# Mutating a minibinder against a MarR family regulator

The target was a MarR family transcriptional regulator from Actinomycetes.

Target sequence: MDGISDSAAAAARDIRVVFSRLRRRLKDIAVDGLTPSQTAVLTRLWKEGPSSASALAGAEQVRPQSMATILAGLGQRGLIERSPDPNDGRRQVVSLTPAGRKRAESDRRAREEWLARTIQERYTEAERRVIVDALSLLERLTEH

Starting binder sequence: EEEEIELLELEIEYLKAEIEELKEDLEELKKAAEELKKKKPGGDDSDELEELKIQIEFLKIIIEEYEDKLIYYEEKLFKLKEKMKKQ

Here is the predicted structure of the unmutated complex.
């Protein structure tokens, strides 16, 4: 009979906005030698595995010429390589080299360290506990 | 059915135009690479030239991927038109 409570609706709205802002801010943390676009592609390859160059352009919402530039920069640095497409050996996918995987993991760790330091600097211990408890509650949204 | 054919025809036309634009871009990159090569004949490729060569290779790959998609869409269109003839 009753619809969604005001507090549930507000929480749903706020959760989306806050996470979107945090994600954007974490992507913008400088990592020496890579642009944000290069970092995004490296991170995507680390998370999702090999992908075709055109699929990467679509996923990152950039034009093909821009993706070719991004991939050239990563390739010049030895962070990506081409490998055979497992479904069509005539085609190639972009994948991380061992150096690329190590760089993506290091970059992720650096962003997490920045966040941890920022939380330590901006919040009291009591506030940090509230954040941890809130995140525990939010994790229940991801469960089946 | 008629809408599906019209949408697919539109997608094919957009893809053809994109491929032509990418091929023009590829030719411009090749010209830029040749000009850089003339500035340092006989020596090691500069970092700029090497990166441009890699960029050219990725653009070639993307063009090939688009050309494969075009073939797939053209085959899909042909099959869809044959299905409508039988109805």
């Amino acid at each position: 009979m009753d619809g969604i409570s005001d507090s549930a609706a507000a929480a749903a709205r706020d959760i989306r906005v806050v996470f979107s802002r945090l994600r954007r801010r974490l992507k913008d943390i400088a990592v020496d030698g890579l642009t944000p676009s290069q970092t995004a592609v490296l991170t995507r390859l680390w998370k999702e595995g090999p992908s075709s160059a055109s699929a990467l352009a679509g996923a990152e919402q950039v034009r093909p010429q821009s993706m070719a530039t991004i991939l050239a920069g990563l390739g010049q640095r030895g962070l990506i390589e081409r490998s055979p497409d497992p479904n069509d050996g005539r085609r190639q996918v972009v994948s991380l080299t061992p150096a690329g995987r190590k760089r993506a993991e290091s970059d992720r760790r650096a962003r997490e360290e920045w966040l941890a330091r920022t939380i330590q600097e901006r919040y009291t211990e009591a506030e940090r506990r509230v954040i941890v408890d809130a995140l525990s509650l939010l994790e229940r949204l991801t469960e089946h | 059915e008629e809408e599906e054919i019209e949408l697919l025809e539109l997608e094919i036309e957009y893809l053809k135009a994109e491929i032509e634009e990418l091929k023009e871009d590829l030719e411009e990159l090749k010209k830029a690479a040749e000009e850089l090569k003339k500035k340092k004949p006989g020596g090691d490729d500069s970092d700029e030239l090497e990166e441009l060569k890699i960029q050219i290779e990725f653009l070639k790959i993307i063009i090939e991927e688009y050309e494969d998609k075009l073939i797939y869409y053209e085959e899909k269109l042909f099959k869809l038109k044959e299905k409508m003839k039988k109805q």

All structures and binding effects described here were computed, and none was measured.

## Trial 1: E51Q and I54V

Binder residues E51 and I54, in helix 2, both rested against target A72 and Q76. With the two mutations, computed binding went down, so the starting design remained the incumbent. Q51 kept both contacts, V54 no longer reached Q76, and binder F58 lost target I80. Either the missing charge or the altered packing could have been responsible.

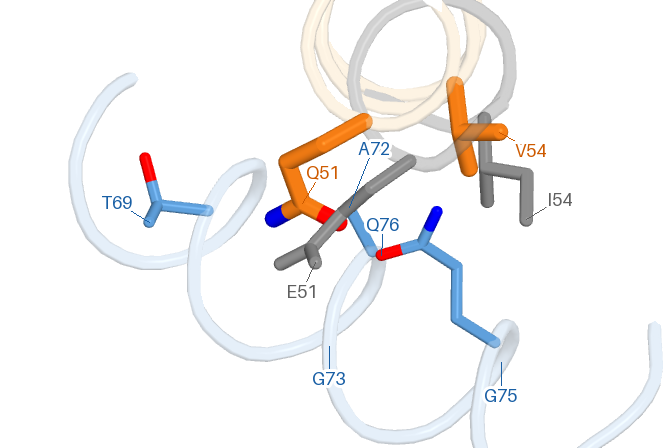
E51Q and I54V near target A72 and Q76, with old side chains in gray, new ones in orange and target residues in blue. Only one of the repeated predictions is pictured each time, with dashes for its possible hydrogen bonds; the text goes by what most predictions agree on, which may be fewer bonds.

## Trial 2: Q55I and F58W

In binder helix 2, Q55 touched target A68 and T69 and hydrogen-bonded to the latter, while F58 lay among target A68, L71, A72, I80 and R82. The pair was predicted to be advantageous and was carried forward.

I55 kept both neighbours without the hydrogen bond. W58 gave up target I80 but added A53 and V94. Elsewhere, binder L29, L59 and I62 gained target Q65, P64 and S54, respectively, while binder D25 lost target Q65 and binder E51 lost target A72. The larger ring may have better filled the mostly nonpolar pocket between the target's helices and strands, though neither mutation was tested alone.

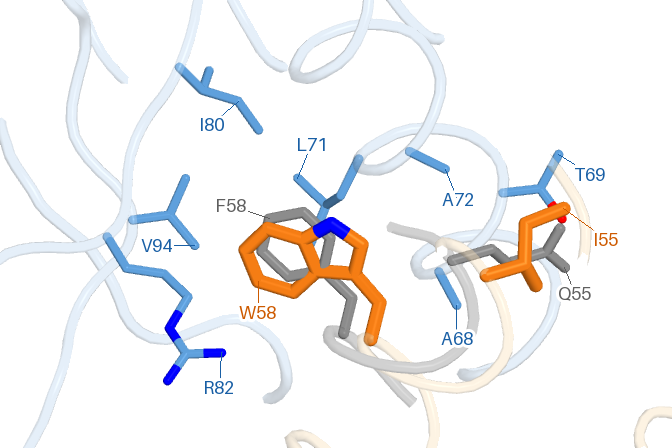
Q55I and F58W among target A68, T69, L71, A72, I80, R82 and V94.

## Trial 3: L29S and Y66D

Binder L29, in helix 1, leaned on target Q65, and binder Y66, in helix 2, on target S54. Computed binding went down sharply. Each new residue hydrogen-bonded to its predecessor's partner, and binder E21 gained a salt bridge to target R63. Among other shifts, however, binder L59 lost target P64, and binder I62 lost target S54 and M67. The new polar bonds, which compete with water, probably could not repay the lost packing.

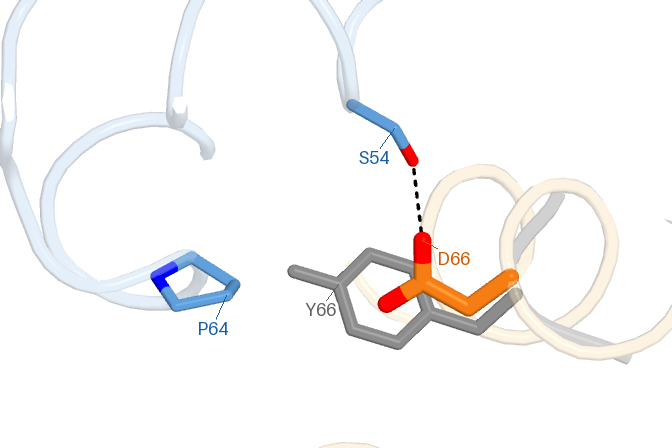
Y66D beside target S54 and P64.

## Trial 4: K69D

Binder K69, in helix 2, had no lasting contact with the target. Reversing its charge was predicted to be damaging. D69 had no such contact either, leaving the result unexplained by contacts. Aspartate's poor fit in helices was one possible cause.

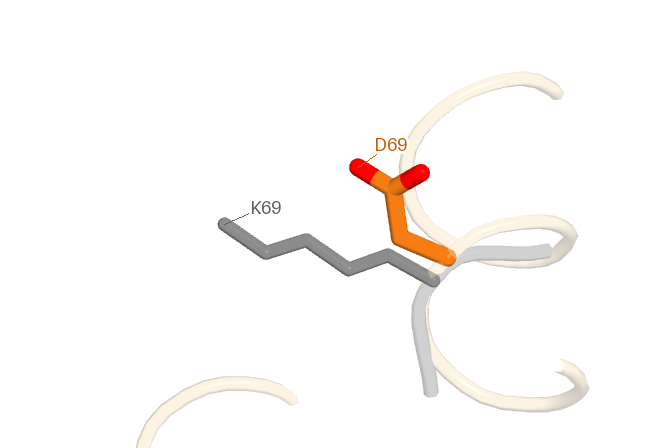
K69D, with no target residue near enough to draw.

## Trial 5: L22I and W58K

Binder L22, in helix 1, touched target P64, while binder W58 filled the pocket of target A53, A68, L71, A72, R82 and V94. The mutations were predicted to be severely damaging, and the binder could not be placed reliably. Trading a broad ring for a charged chain in that pocket was a plausible cause, although L22I may have contributed.

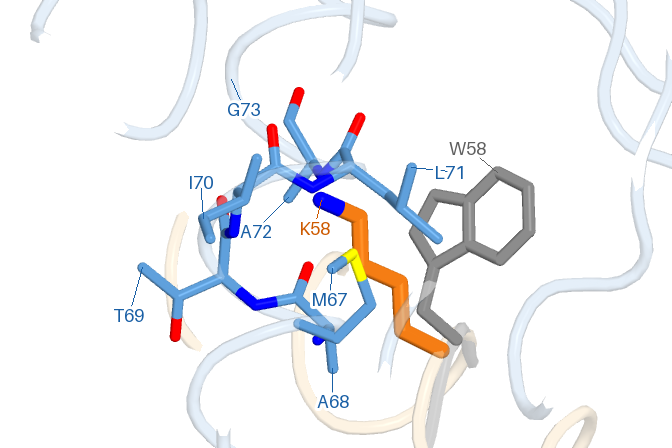
W58K overlaid on the incumbent's pose, near target A68, L71 and A72.

## Trial 6: I54V and E65P

Binder I54 contacted target A72 and Q76. Farther along helix 2, E65 hydrogen-bonded to the backbone of target A53 and S54 and to the S54 side chain. Computed binding went down steeply, with no trustworthy model of the complex. Proline cannot reproduce those bonds and tends to break helices, which could explain the loss, but its effect was not isolated.

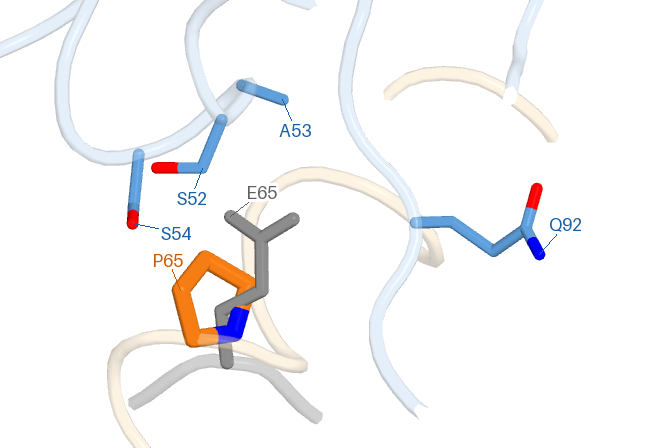
E65P superimposed on the incumbent's pose, near target S52, A53, S54 and Q92.

## Trial 7: E65Q and Y66R

Binder E65 held target A53 and S54 through hydrogen bonds, and binder Y66 lay against the same serine. This pair was predicted to be highly damaging, and its placement was uncertain. A carboxylate suits the exposed backbone amides at the start of a helix, so neutral glutamine may have served poorly. The arginine's added positive charge could also have hurt.

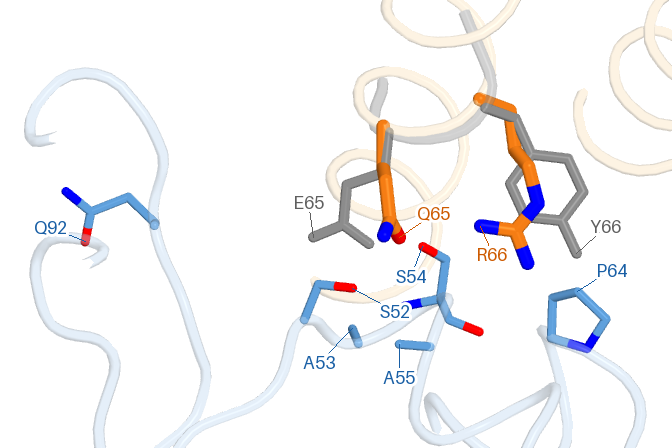
E65Q and Y66R overlaid on the incumbent's pose, near target A53, S54 and P64.

## Trial 8: L22F

Binder L22 sat against target P64. With phenylalanine there, computed binding went up, and the variant became the incumbent. F22 still met P64, while binder L59 gained target Q65 and binder Y66 regained target P64. Aromatic rings stack well on proline, and this one probably helped seat both binder helices against that patch.

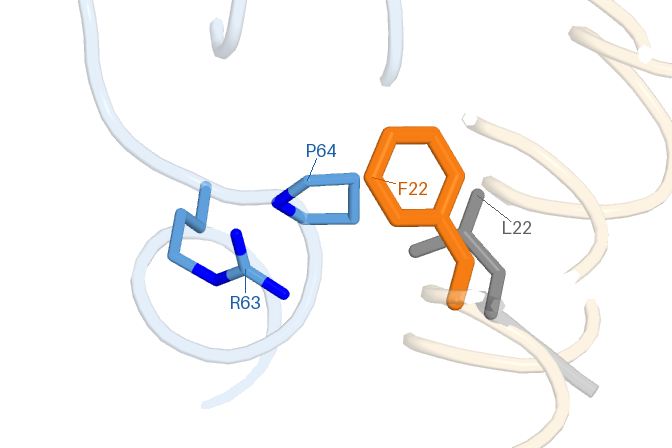
L22F beside target R63 and P64.

## Trial 9: E51F

Binder E51 only grazed target Q76. The mutation was predicted to be severely damaging and left no dependable binding arrangement. So faint an original contact did not explain this, though the interface edge may have favored a charged side chain over a bulky nonpolar one.

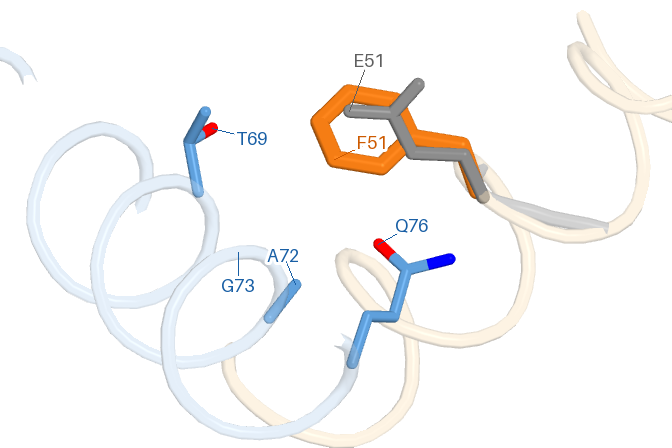
E51F placed on the incumbent's pose, near target T69, A72, G73 and Q76.

## Trial 10: E57F

Binder E57, in helix 2, had formed a salt bridge with target R82 in the starting design but had no persistent contact in the incumbent. Computed binding went down a long way. F57 merely brushed R82. Losing a longer-range attraction to that arginine may have mattered.

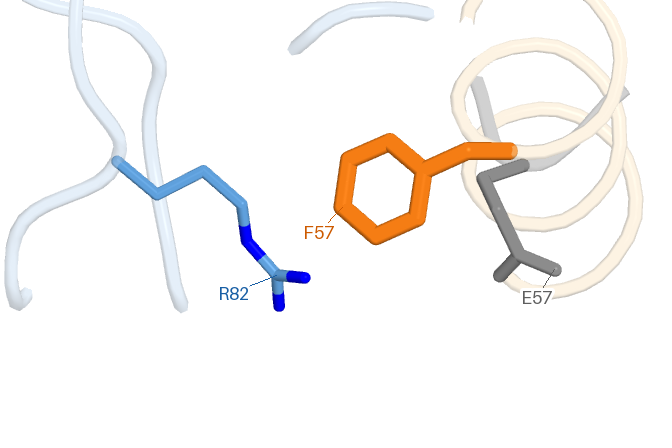
E57F next to target R82.

## Trial 11: L29N and I62L

Binder L29 touched target Q65, and binder I62, in helix 2, nestled among target A53, S54, P64, M67 and A68. The combination was predicted to be damaging. N29 hydrogen-bonded to Q65, and L62 kept the same neighbours. The cost could have come from reduced packing at position 29, as suspected in trial 3, or from leucine's different branching.

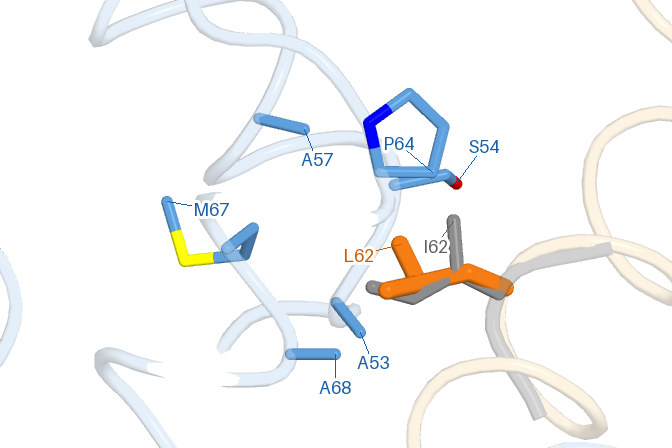
I62L among target A53, S54, P64, M67 and A68.

## Trial 12: I54K

Binder I54 lay against target A72 and Q76. Lysine was predicted to be tolerated, and the incumbent stayed unchanged. K54 only skimmed A72, suggesting that close packing here was dispensable and that the lost Q76 contact was an unlikely explanation for trial 1.

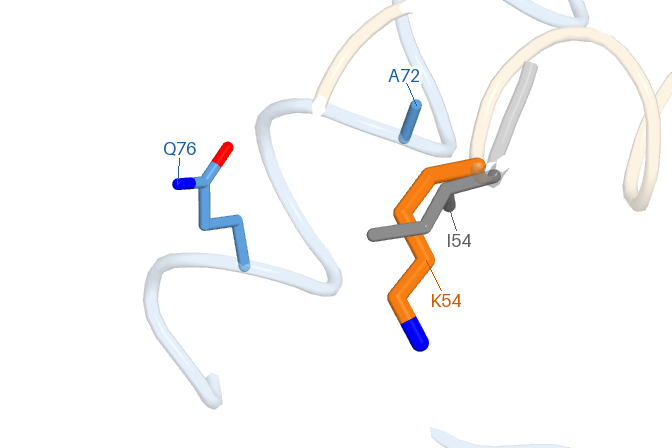
I54K near target A72 and Q76.

## Trial 13: D44E

Binder D44 sat in a loop without a stable target contact. Computed binding stayed about level, and the mutation was not kept. E44 also found no partner, although binder Y66 lost target P64. Preserving the charge away from the interface probably changed little.

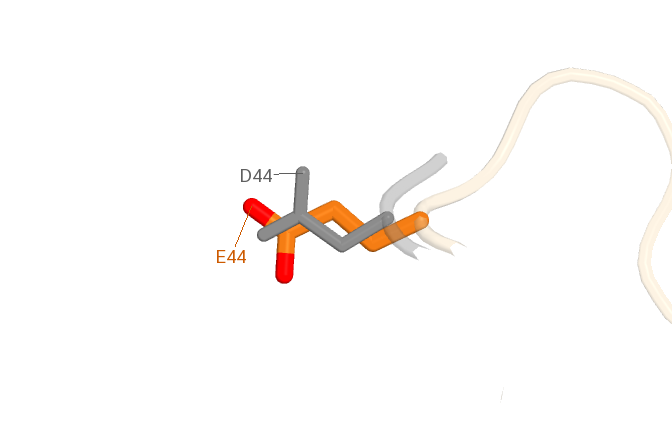
D44E, with no target residue close enough to show.

## Trial 14: E21D and E51F

Binder E21, in helix 1, formed a salt bridge with target R63, and binder E51 lightly touched target Q76. Computed binding went down sharply, and the complex could not be modelled with confidence. E51F alone had done likewise, so the effect of shortening E21 could not be read.

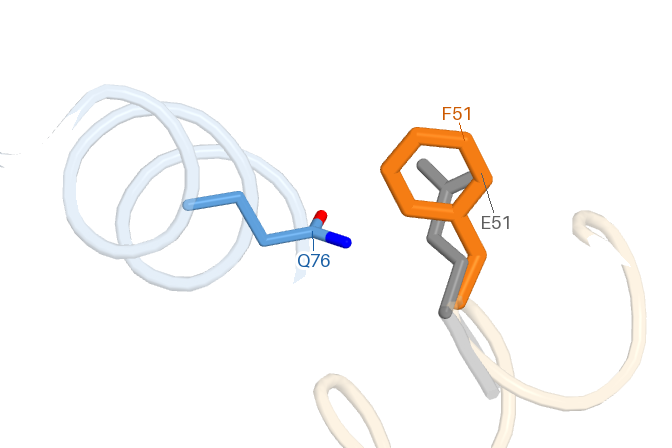
E51F overlaid on the incumbent's pose, beside target Q76.

## Trial 15: E51F and E57F

Binder E51 just reached target Q76, while binder E57 had no regular partner. Together, the mutations were predicted to be highly damaging, and no reliable placement emerged. This agreed with each single mutation, and may again have reflected replacing peripheral charges with nonpolar rings.

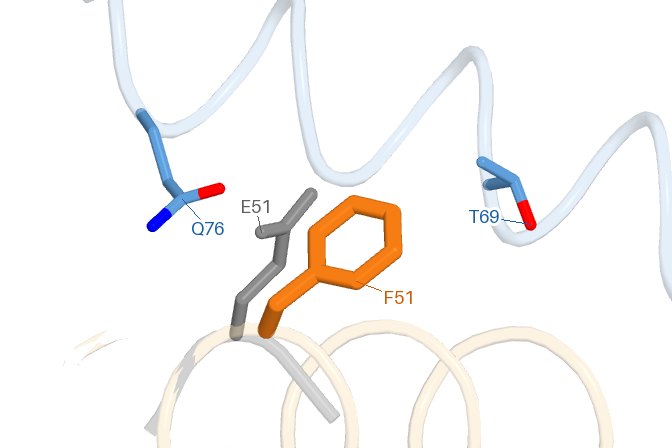
E51F superimposed on the incumbent's pose, near target T69 and Q76.

## Trial 16: E57F and E64K

Neither E57 nor E64, both in binder helix 2, consistently touched the target. Computed binding went down, though less than with E57F alone. F57 now rested on target R82, while K64 made no lasting contact. E64K may have softened the damage indirectly, perhaps by helping the ring settle against the arginine.

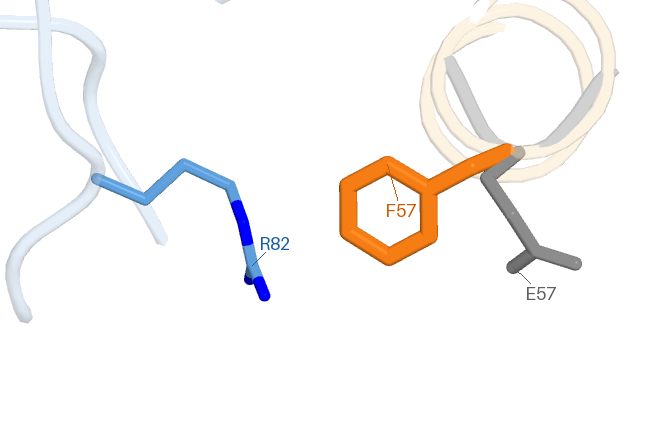
E57F beside target R82.

## Trial 17: K69D

Binder K69 still lacked a steady target contact in the incumbent, which now carried F22. As in trial 4, the mutation was predicted to be damaging. D69 gained no contact to explain this. A less stable helix or repulsion from nearby target R91 could have contributed.

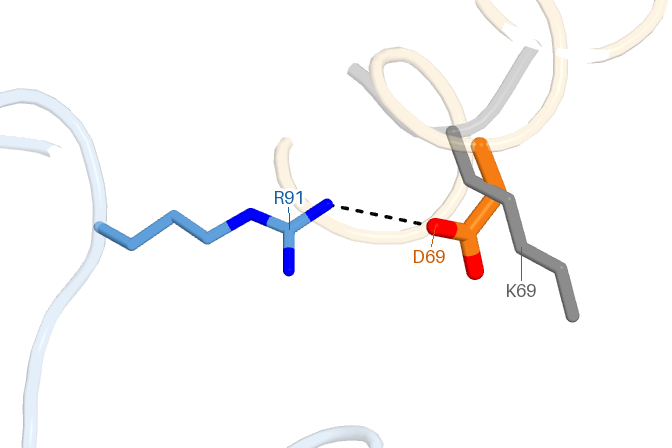
K69D near target R91.

## The final design and what the predictions favor

The best design carried L22F, Q55I and F58W. Its predicted binding was far better than that of the starting design, and its interface was modelled with confidence.

Final binder sequence: EEEEIELLELEIEYLKAEIEEFKEDLEELKKAAEELKKKKPGGDDSDELEELKIIIEWLKIIIEEYEDKLIYYEEKLFKLKEKMKKQ

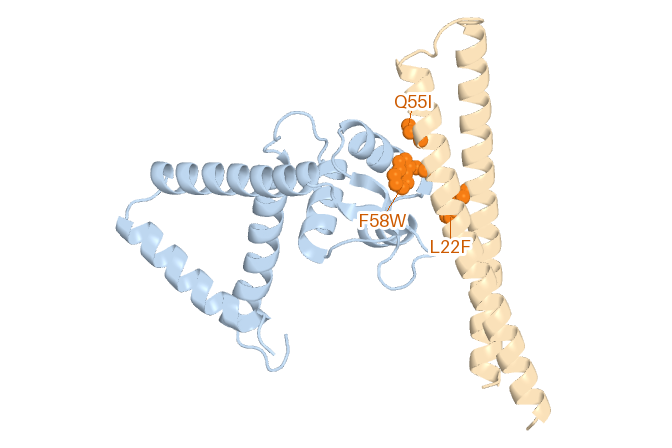
The final complex, with the target in pale blue, the binder in pale orange and side chains changed from the start as orange spheres.

The predictions favor a nonpolar centre on binder helix 2: tryptophan at 58 reaching target A53, L71 and V94, together with isoleucine at 55 on target A68 and T69. Around target P64 and Q65, they favor an aromatic ring at binder position 22, supported by packing from L29, L59, I62 and Y66. Acidic binder residues complete the modelled interface, with E65 bonding to target A53 and S54, and binder E21 and D25 pairing with target R63.

Binder position 54 accepted lysine and loop position 44 accepted glutamate, but having little target contact did not make a position safe to change. The predictions argue against phenylalanine at binder positions 51 and 57 and aspartate at 69. On the less certain evidence of paired mutations, they also disfavor a charge at 58, small polar residues at 29, and replacing E65 or Y66.